# Fitting a helical minibinder to a DUF5678 domain

The target is a DUF5678 domain-containing protein from a Dehalococcoidia bacterium.

Target sequence, possibly a single domain of the protein: MTNQDWMERKLEEQRRLYERYGKALERDHTGEFVAISLDGDILLDRKMGKLLRRATDTFGRDNFAMARVGHEAMTEWMSAV

The binder has 75 residues in three helices. Starting design: MSSEEKKKEAEQLAARLERLLLLLLEVNESEEFSGEMKEELVRKIEKVIEKLEKLPPDDPKFKNVIEEAKEVLQD

Structure prediction before any mutation:
């Protein structure tokens, strides 16, 4: 397993969870960071580091992805790779 | 390249940079990731910063994410 393979897998996981669960947050929470568990549970925070700590404590390591909440046009950024 | 096209490209790079920074925070907190994995991630972040800086974004959010990335990389 190469280092770049693990990065691409993590980035794709972020994209999928955001598309499935994160788009609903864009109206009220644009600009905030979101952690989304593999089951779709949500944590929000304005600070990346605080969010990471809370999500790790709540969801467990490797059981969530993080993203920044934006409007729908921004959620397609990674598909243009 | 039009101003709209430059803005769209800058937004794409900024989003990628934020996602890579989130990964770097995760990697820095974990003992499961090797120094080689961290170095590769840092190099990828540096490349995205370089591309973003070549685009003249007017929006302060691009400047803020670049500054945050550079602060994280200093450590």
């Amino acid at each position: 397993m190469t280092n770049q393979d693990w990065m691409e897998r993590k980035l794709e996981e972020q994209r999928r969870l955001y598309e499935r669960y994160g788009k609903a947050l864009e109206r009220d929470h644009t600009g905030e960071f979101v952690a989304i568990s593999l089951d779709g549970d949500i944590l929000l925070d304005r600070k990346m580091g605080k969010l990471l700590r809370r999500a790790t404590d709540t969801f467990g390591r490797d059981n969530f992805a993080m993203a920044r909440v934006g409007h729908e046009a921004m959620t397609e950024w990674m598909s243009a790779v | 390249m039009s101003s709209e096209e430059k803005k769209k490209e800058a937004e794409q790079l900024a989003a990628r940079l934020e996602r890579l920074l989130l990964l770097l925070l995760e990697v820095n907190e974990s003992e499961e990731f090797s120094g080689e994995m961290k170095e590769e991630l840092v190099r990828k972040i540096e490349k995205v910063i370089e591309k973003l800086e070549k685009l003249p974004p007017d929006d302060p959010k691009f400047k803020n994410v670049i500054e945050e990335a550079k602060e994280v990389l200093q450590d």

The site combines target helices bearing W6, M7, K10, L11, Q14, M48, L52 and W77 with strands bearing F33, F64, M66, A67 and R68, and loops bearing R61 and H71. None of these binders has been made or assayed, so every structure and binding effect is a prediction. Each round mutates the running best, initially the starting design, and is judged against it.

## Round 1: E to R at position 11

Binder E11, in helix 1, has no steady contact with the target. The mutation is predicted to be harmless, and the running best stands. Arginine reaches target A73, but this small contact apparently adds little.

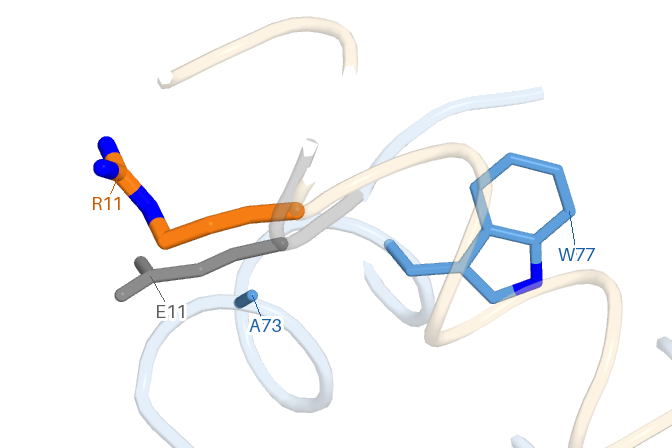
E to R at position 11 beside target A73 and W77, with the old side chain gray, the new one orange and target residues blue. Each close-up shows one of several predicted models, with close polar atoms joined by dashes; the text follows the consensus of the predictions, so the two can differ.

## Round 2: M to F at position 37

Binder M37, in helix 2, rests against target W6. Predicted affinity decreases, and the mutation is dropped. The complex cannot be modelled reliably, so no contacts explain the loss.

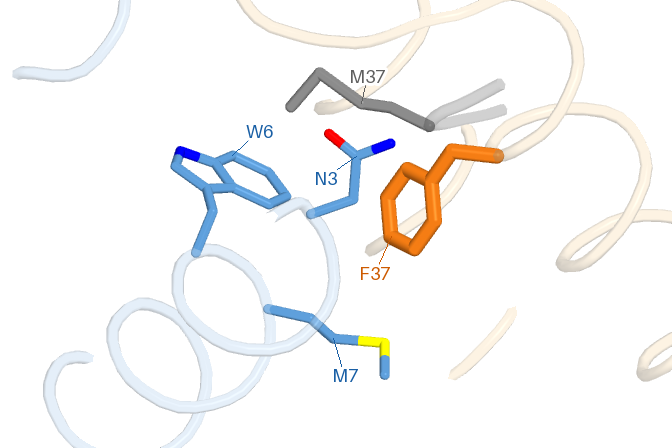
M to F at position 37, with target N3, W6 and M7.

## Round 3: E to V at position 9, L to K at 23, E to Q at 32, M to Y at 37

Binder L23 meets target K10 and L11, and binder M37 meets W6. The binder's E32 lies near the like-charged target D62, while its E9 has no lasting partner.

The set is predicted to be strongly deleterious and is discarded. Its binding geometry is uncertain. Placing lysine in a hydrophobic contact beside the positive target K10 is one plausible cost.

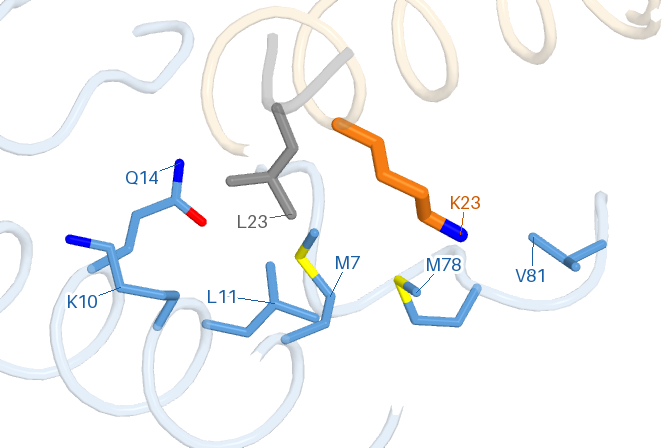
L to K at position 23, with target M7, K10, L11 and Q14.

## Round 4: R to D at position 19, E to D at 29, M to F at 37, N to Q at 64

In helix 1, binder R19 touches target L11 and hydrogen-bonds to its backbone and to Q14, while binder E29 lies against L52. Binder M37 meets target W6, and binder N64, in helix 3, has no steady partner.

Predicted affinity increases, making this the running best. Binder D19 retains target L11 and the Q14 bond and adds M74. Binder D29 keeps target L52 and gains a salt bridge and a backbone hydrogen bond with R61. Binder F37 covers target N3 and W6, while Q64 stays unengaged. Shorter polar side chains may fit more closely, though no mutation can be credited individually. Phenylalanine at 37, unfavorable alone, evidently depends on context or is outweighed here.

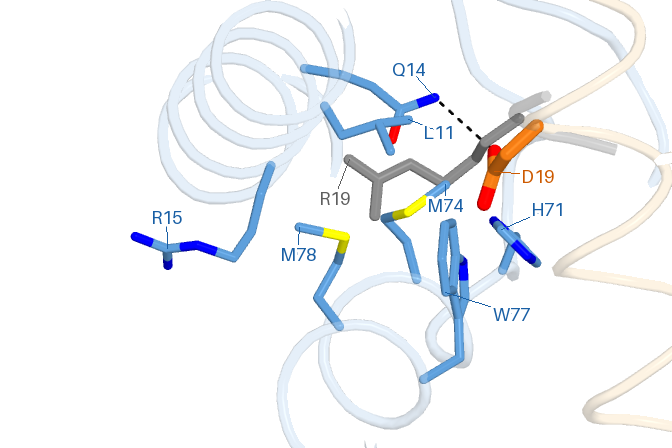
R to D at position 19, with target L11, Q14, M74 and W77.

## Round 5: A to R at position 15, R to E at 16, L to V at 22, K to R at 44

Binder L22 sits against target M48, M66 and A67. Binder A15 touches target H71 and A73, binder R16 touches W77, and binder K44 touches M7.

These mutations are predicted to be harmful and are not kept. Binder R15 trades target A73 for M74, binder E16 retains W77, and binder R44 adds it. Valine at 22 no longer reaches target A67 and may underfill this hydrophobic patch.

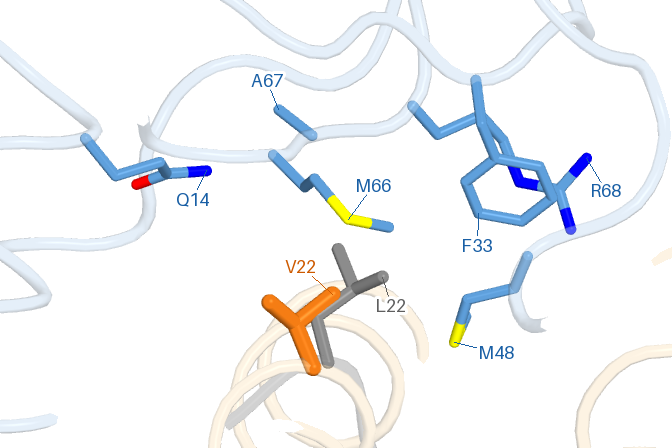
L to V at position 22, with target M48, M66 and A67.

## Round 6: L to I at position 22, E to D at 26, F to M at 33, E to D at 68

Binder L22 occupies the same patch, binder E26 forms a salt bridge with target K10, and the binder's loop residue F33 meets target W6. Binder E68 only grazes target F33, M48 and R68.

Predicted affinity decreases sharply, so the running best stays. Although the mutations look mild, no dependable complex emerges and the cause is unresolved.

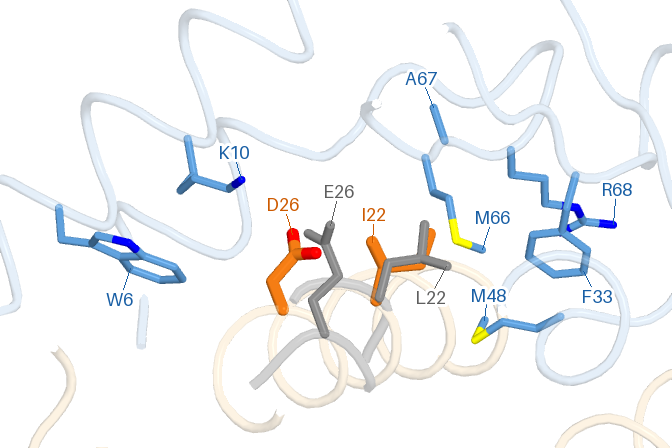
L to I at position 22 and E to D at 26, with target K10, M48, M66 and A67.

## Round 7: D to S at position 19, L to W at 25, D to E at 29, K to M at 44

Binder D19 engages target L11, Q14 and M74, and binder D29 engages L52 and R61. Binder L25 touches target M48, and binder K44 touches M7.

The combination is predicted to be very harmful and is set aside. Binder S19 keeps only the bond to target Q14, and binder E29 loses R61 and merely brushes L52. Binder W25 spreads across target M48, G49 and L52, while M44 stays on target M7. Lost packing at 19 or crowding by tryptophan could be responsible.

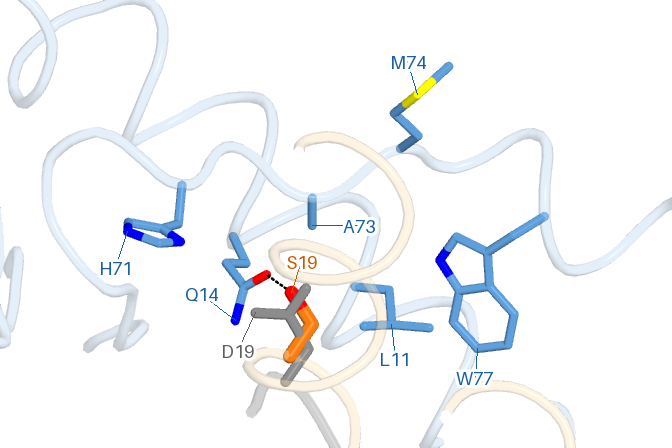
D to S at position 19, with target L11, Q14 and M74.

## Round 8: E to D at position 18

Binder E18, in helix 1, lies along target R68 and forms a salt bridge with it. Shortening it is predicted to be beneficial, and this design becomes the running best. Aspartate preserves the bridge and adds a hydrogen bond to target H71. With one methylene fewer, the carboxylate probably sits better between these partners and has less flexibility to lose on binding.

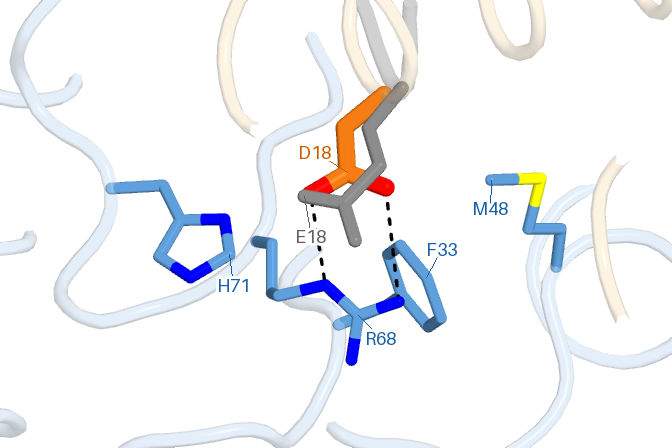
E to D at position 18, with target R68 and H71.

## Round 9: L to G at position 21, L to I at 22, E to F at 26, K to E at 47

Binder L21 touches target M48, and binder L22 touches M48, M66 and A67. Binder E26 pairs with target K10 while lying against W6 and M66. Binder K47 has no stable contact.

The set is predicted to be helpful and is carried forward. Binder F26 gives up the salt bridge but nestles among target W6, K10, L52, F64 and M66. Binder I22 keeps leucine's partners, G21 nearly withdraws from target M48, and E47 remains free. Elsewhere, binder L25 gains target G49 and binder V72 gains M48. Filling a largely hydrophobic pocket with a ring is the likeliest benefit, though it is not isolated.

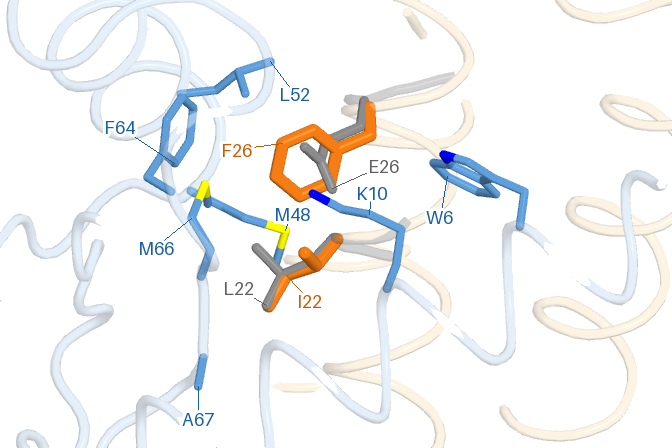
L to I at position 22 and E to F at 26, with target W6, K10, M48, L52, F64 and M66.

## Round 10: D to E at position 29, F to Q at 33, K to E at 61, E to K at 67

Binder D29 engages target L52 and R61, and binder F33 meets W6. The binder's K61 and E67, in helix 3, lack steady partners.

A decrease in predicted affinity leaves the running best in place. Binder E29 keeps target L52 but loses R61, binder E61 hydrogen-bonds to H71, and binder K67 stays free. Binder Q33 still touches target W6, but an amide may complement tryptophan less well than a ring.

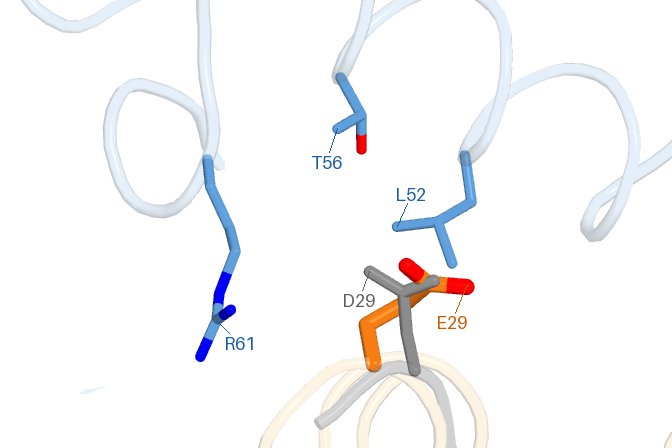
D to E at position 29, with target L52, T56 and R61.

## Round 11: A to Y at position 15, G to Y at 21, F to L at 26, K to L at 44

Binder F26 fills its pocket, and binder A15 touches target H71. Binder G21 and K44 only skim target M48 and V81, respectively.

The result is predicted to be highly deleterious and is rejected. Binder Y15 retains target H71, binder Y21 leans on M48, and binder L44 has no steady contact. Leucine at 26 reaches only target W6, suggesting that hydrophobicity without the ring's size and shape is insufficient.

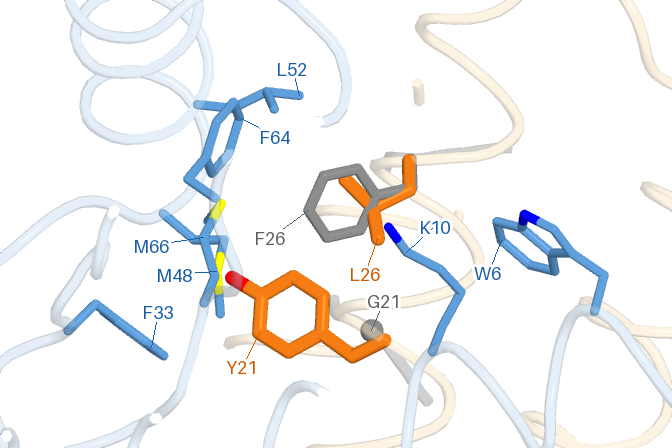
F to L at position 26 and G to Y at 21, with target W6, M48, L52, F64 and M66.

## Round 12: L to M at position 23, F to H at 33, L to A at 41, E to S at 68

Binder L23 contacts target W6, M7 and L11, binder F33 meets W6, and binder L41 grazes M7. Binder E68 touches target F33 and bridges to R68.

Predicted affinity decreases steeply, and nothing is kept. Binder M23 leaves target W6 while gaining K10 and W77, and binder H33 retains W6 and hydrogen-bonds to N3. Binder A41 makes only glancing contact, and binder S68 loses the bridge. Binder F37 also slips off target W6, so poorer coverage of this tryptophan may contribute.

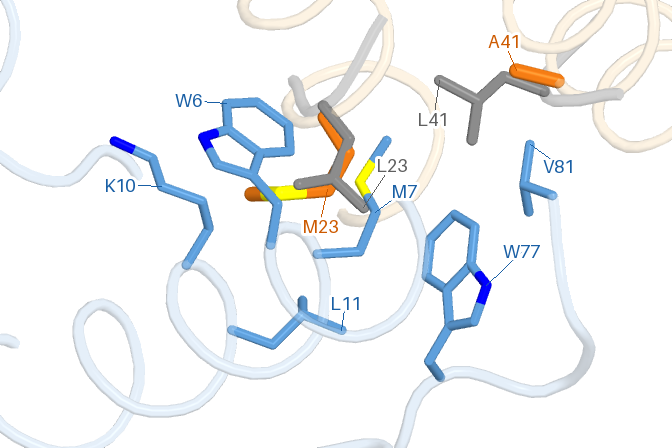
L to M at position 23 and L to A at 41, with target W6, M7, L11, W77 and V81.

## Round 13: A to N at position 14, L to M at 23, D to R at 29, F to T at 33

Binder A14 brushes target H71. Binder L23 and F33 both meet target W6, the leucine also touching M7 and L11, and binder D29 engages L52 and R61.

Together the mutations are predicted to be severely harmful and are abandoned. Most contacts survive, and binder M23 adds target K10, so the size of the loss is not well explained. Binder R29 does replace the salt bridge to target R61 with possible repulsion, and threonine at 33 offers target W6 less surface.

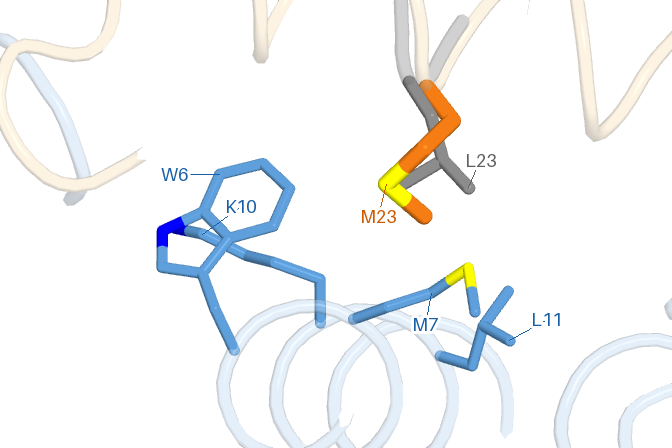
L to M at position 23, with target W6, M7, K10 and L11.

## Round 14: R to V at position 16, F to S at 26, D to I at 29, F to L at 37

Binder R16 lies on target W77, and binder F26 occupies its pocket. Binder D29 engages target L52 and R61, and binder F37 covers N3 and W6.

The running best stays, because predicted affinity decreases greatly. Binder V16, I29 and L37 keep their predecessors' partners, though the salt bridge at 29 disappears. Serine at 26 touches only target W6, and the vacated pocket is probably costly.

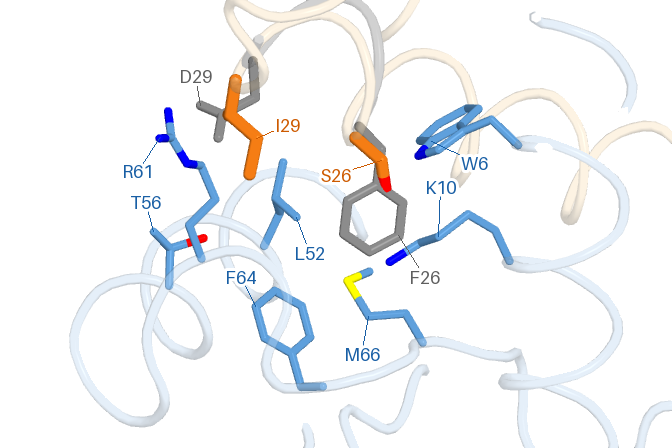
F to S at position 26 and D to I at 29, with target W6, L52, R61, F64 and M66.

## Round 15: D to E at position 29

Binder D29 touches target L52 and holds R61 through a salt bridge and a backbone hydrogen bond. Alone, the mutation is predicted to be neutral, and aspartate is retained.

Glutamate keeps target L52 but loses both links to R61. Binder D18 also loses its bond to target H71, while binder E68 switches from target R68 to K47. These polar links seem dispensable or exchangeable, which points to the accompanying mutations for the losses in rounds 7 and 10.

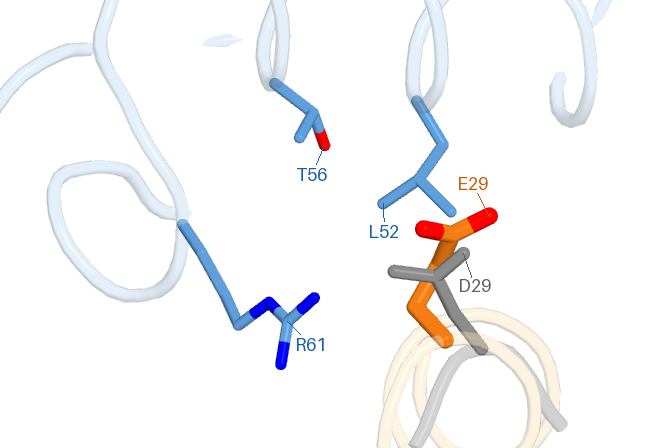
D to E at position 29, with target L52, T56 and R61.

## Round 16: Q to M at position 12, A to N at 14, F to N at 26, E to L at 71

Binder Q12, A14 and E71 lightly touch target A73, H71 and K47, respectively, while binder F26 is seated in its pocket.

This group is predicted to be markedly deleterious and goes no further. Binder M12 gains target W77, binder N14 remains marginal, and binder L71 has no steady partner. Asparagine at 26 retains only target W6, again suggesting that the pocket needs the ring.

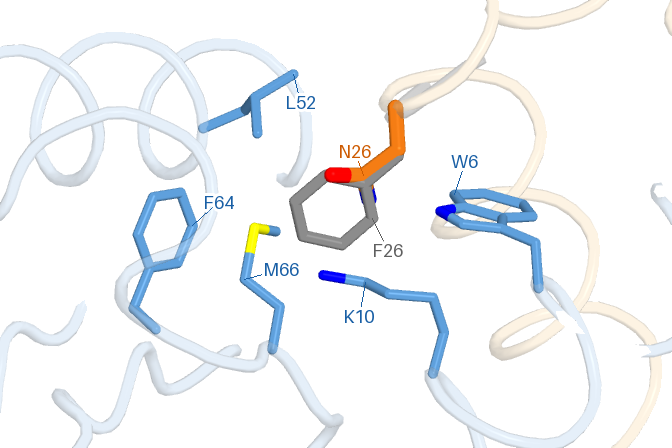
F to N at position 26, with target W6, K10, L52, F64 and M66.

## Round 17: S to Y at position 30

Binder S30, in the loop after helix 1, just reaches target R61. Tyrosine is predicted to be harmful and is not adopted. Its ring lies against target R61, which leaves binder D29 and pairs with binder E32. Binder D19 also loses target M74. Since the links at 29 proved expendable, the bulky ring may instead disturb how helix 1 sits.

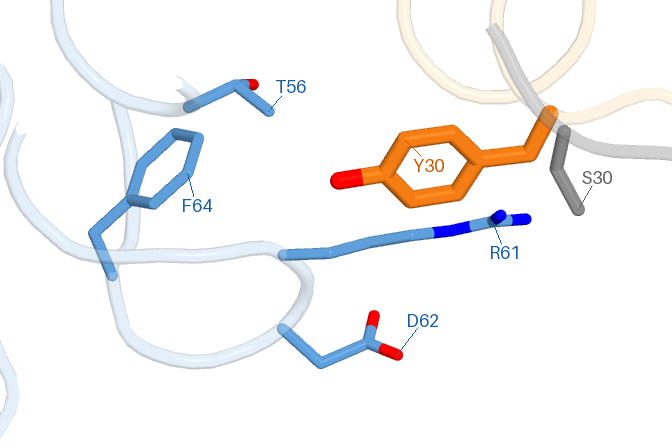
S to Y at position 30, with target T56, R61, D62 and F64.

## Round 18: A to Q at position 14, D to E at 19, F to Y at 37, Q to Y at 64

Binder D19 touches target L11, M74 and W77 and hydrogen-bonds to Q14. Binder F37 covers target N3 and W6, while binder A14 and Q64 skim H71 and R68, respectively.

A large decrease in predicted affinity rules the set out. Binder Y37 keeps phenylalanine's partners, and the new residues at 14 and 64 add no firm contact. Binder E19 retains only target L11, so the longer acid probably fits this spot poorly.

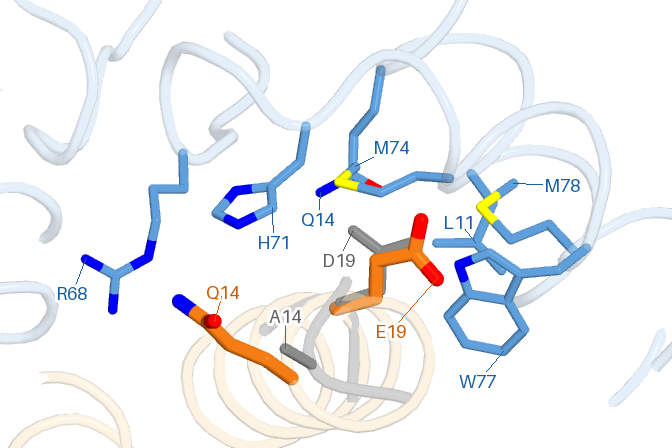
D to E at position 19 and A to Q at 14, with target L11, Q14, H71, M74 and W77.

## The final design

The overall best is the design from round 9, which also carries the mutations of rounds 4 and 8. Its interface is modelled with confidence, and its predicted affinity is far above that of the start.

Final sequence: MSSEEKKKEAEQLAARLDDLGILLLFVNDSEEFSGEFKEELVRKIEEVIEKLEKLPPDDPKFKQVIEEAKEVLQD

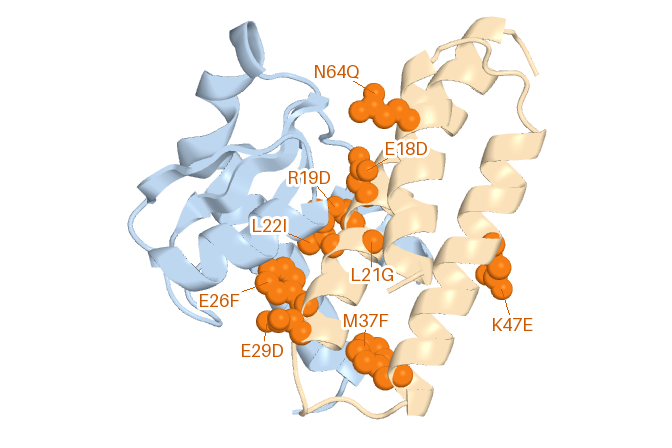
The whole final complex, with the target pale blue, the binder pale orange and side chains that differ from the start as orange spheres.

## What this target wants from a binder

The predictions favor an interface carried by helix 1 with a hydrophobic center: phenylalanine at 26 among target W6, K10, L52, F64 and M66, isoleucine or leucine at 22 against M48, M66 and A67, and leucine at 23 against W6, M7 and L11. Binder V27, F33 and F37 help enclose target W6, while binder L25 and V72 cover M48.

Beside this center, the predictions favor short acids: aspartate at 18 for target R68 and H71, and at 19 for target Q14. Only the preference at 18 rests on an isolated gain. Position 29 accepts either acid, and position 11 either charge.

They disfavor tyrosine at 30 and, on evidence from combined mutations, smaller residues at 26, replacement of binder L23 or F33, valine at 22, and serine or glutamate at 19. Added contacts at the rim do not appear to compensate for a poorly filled center.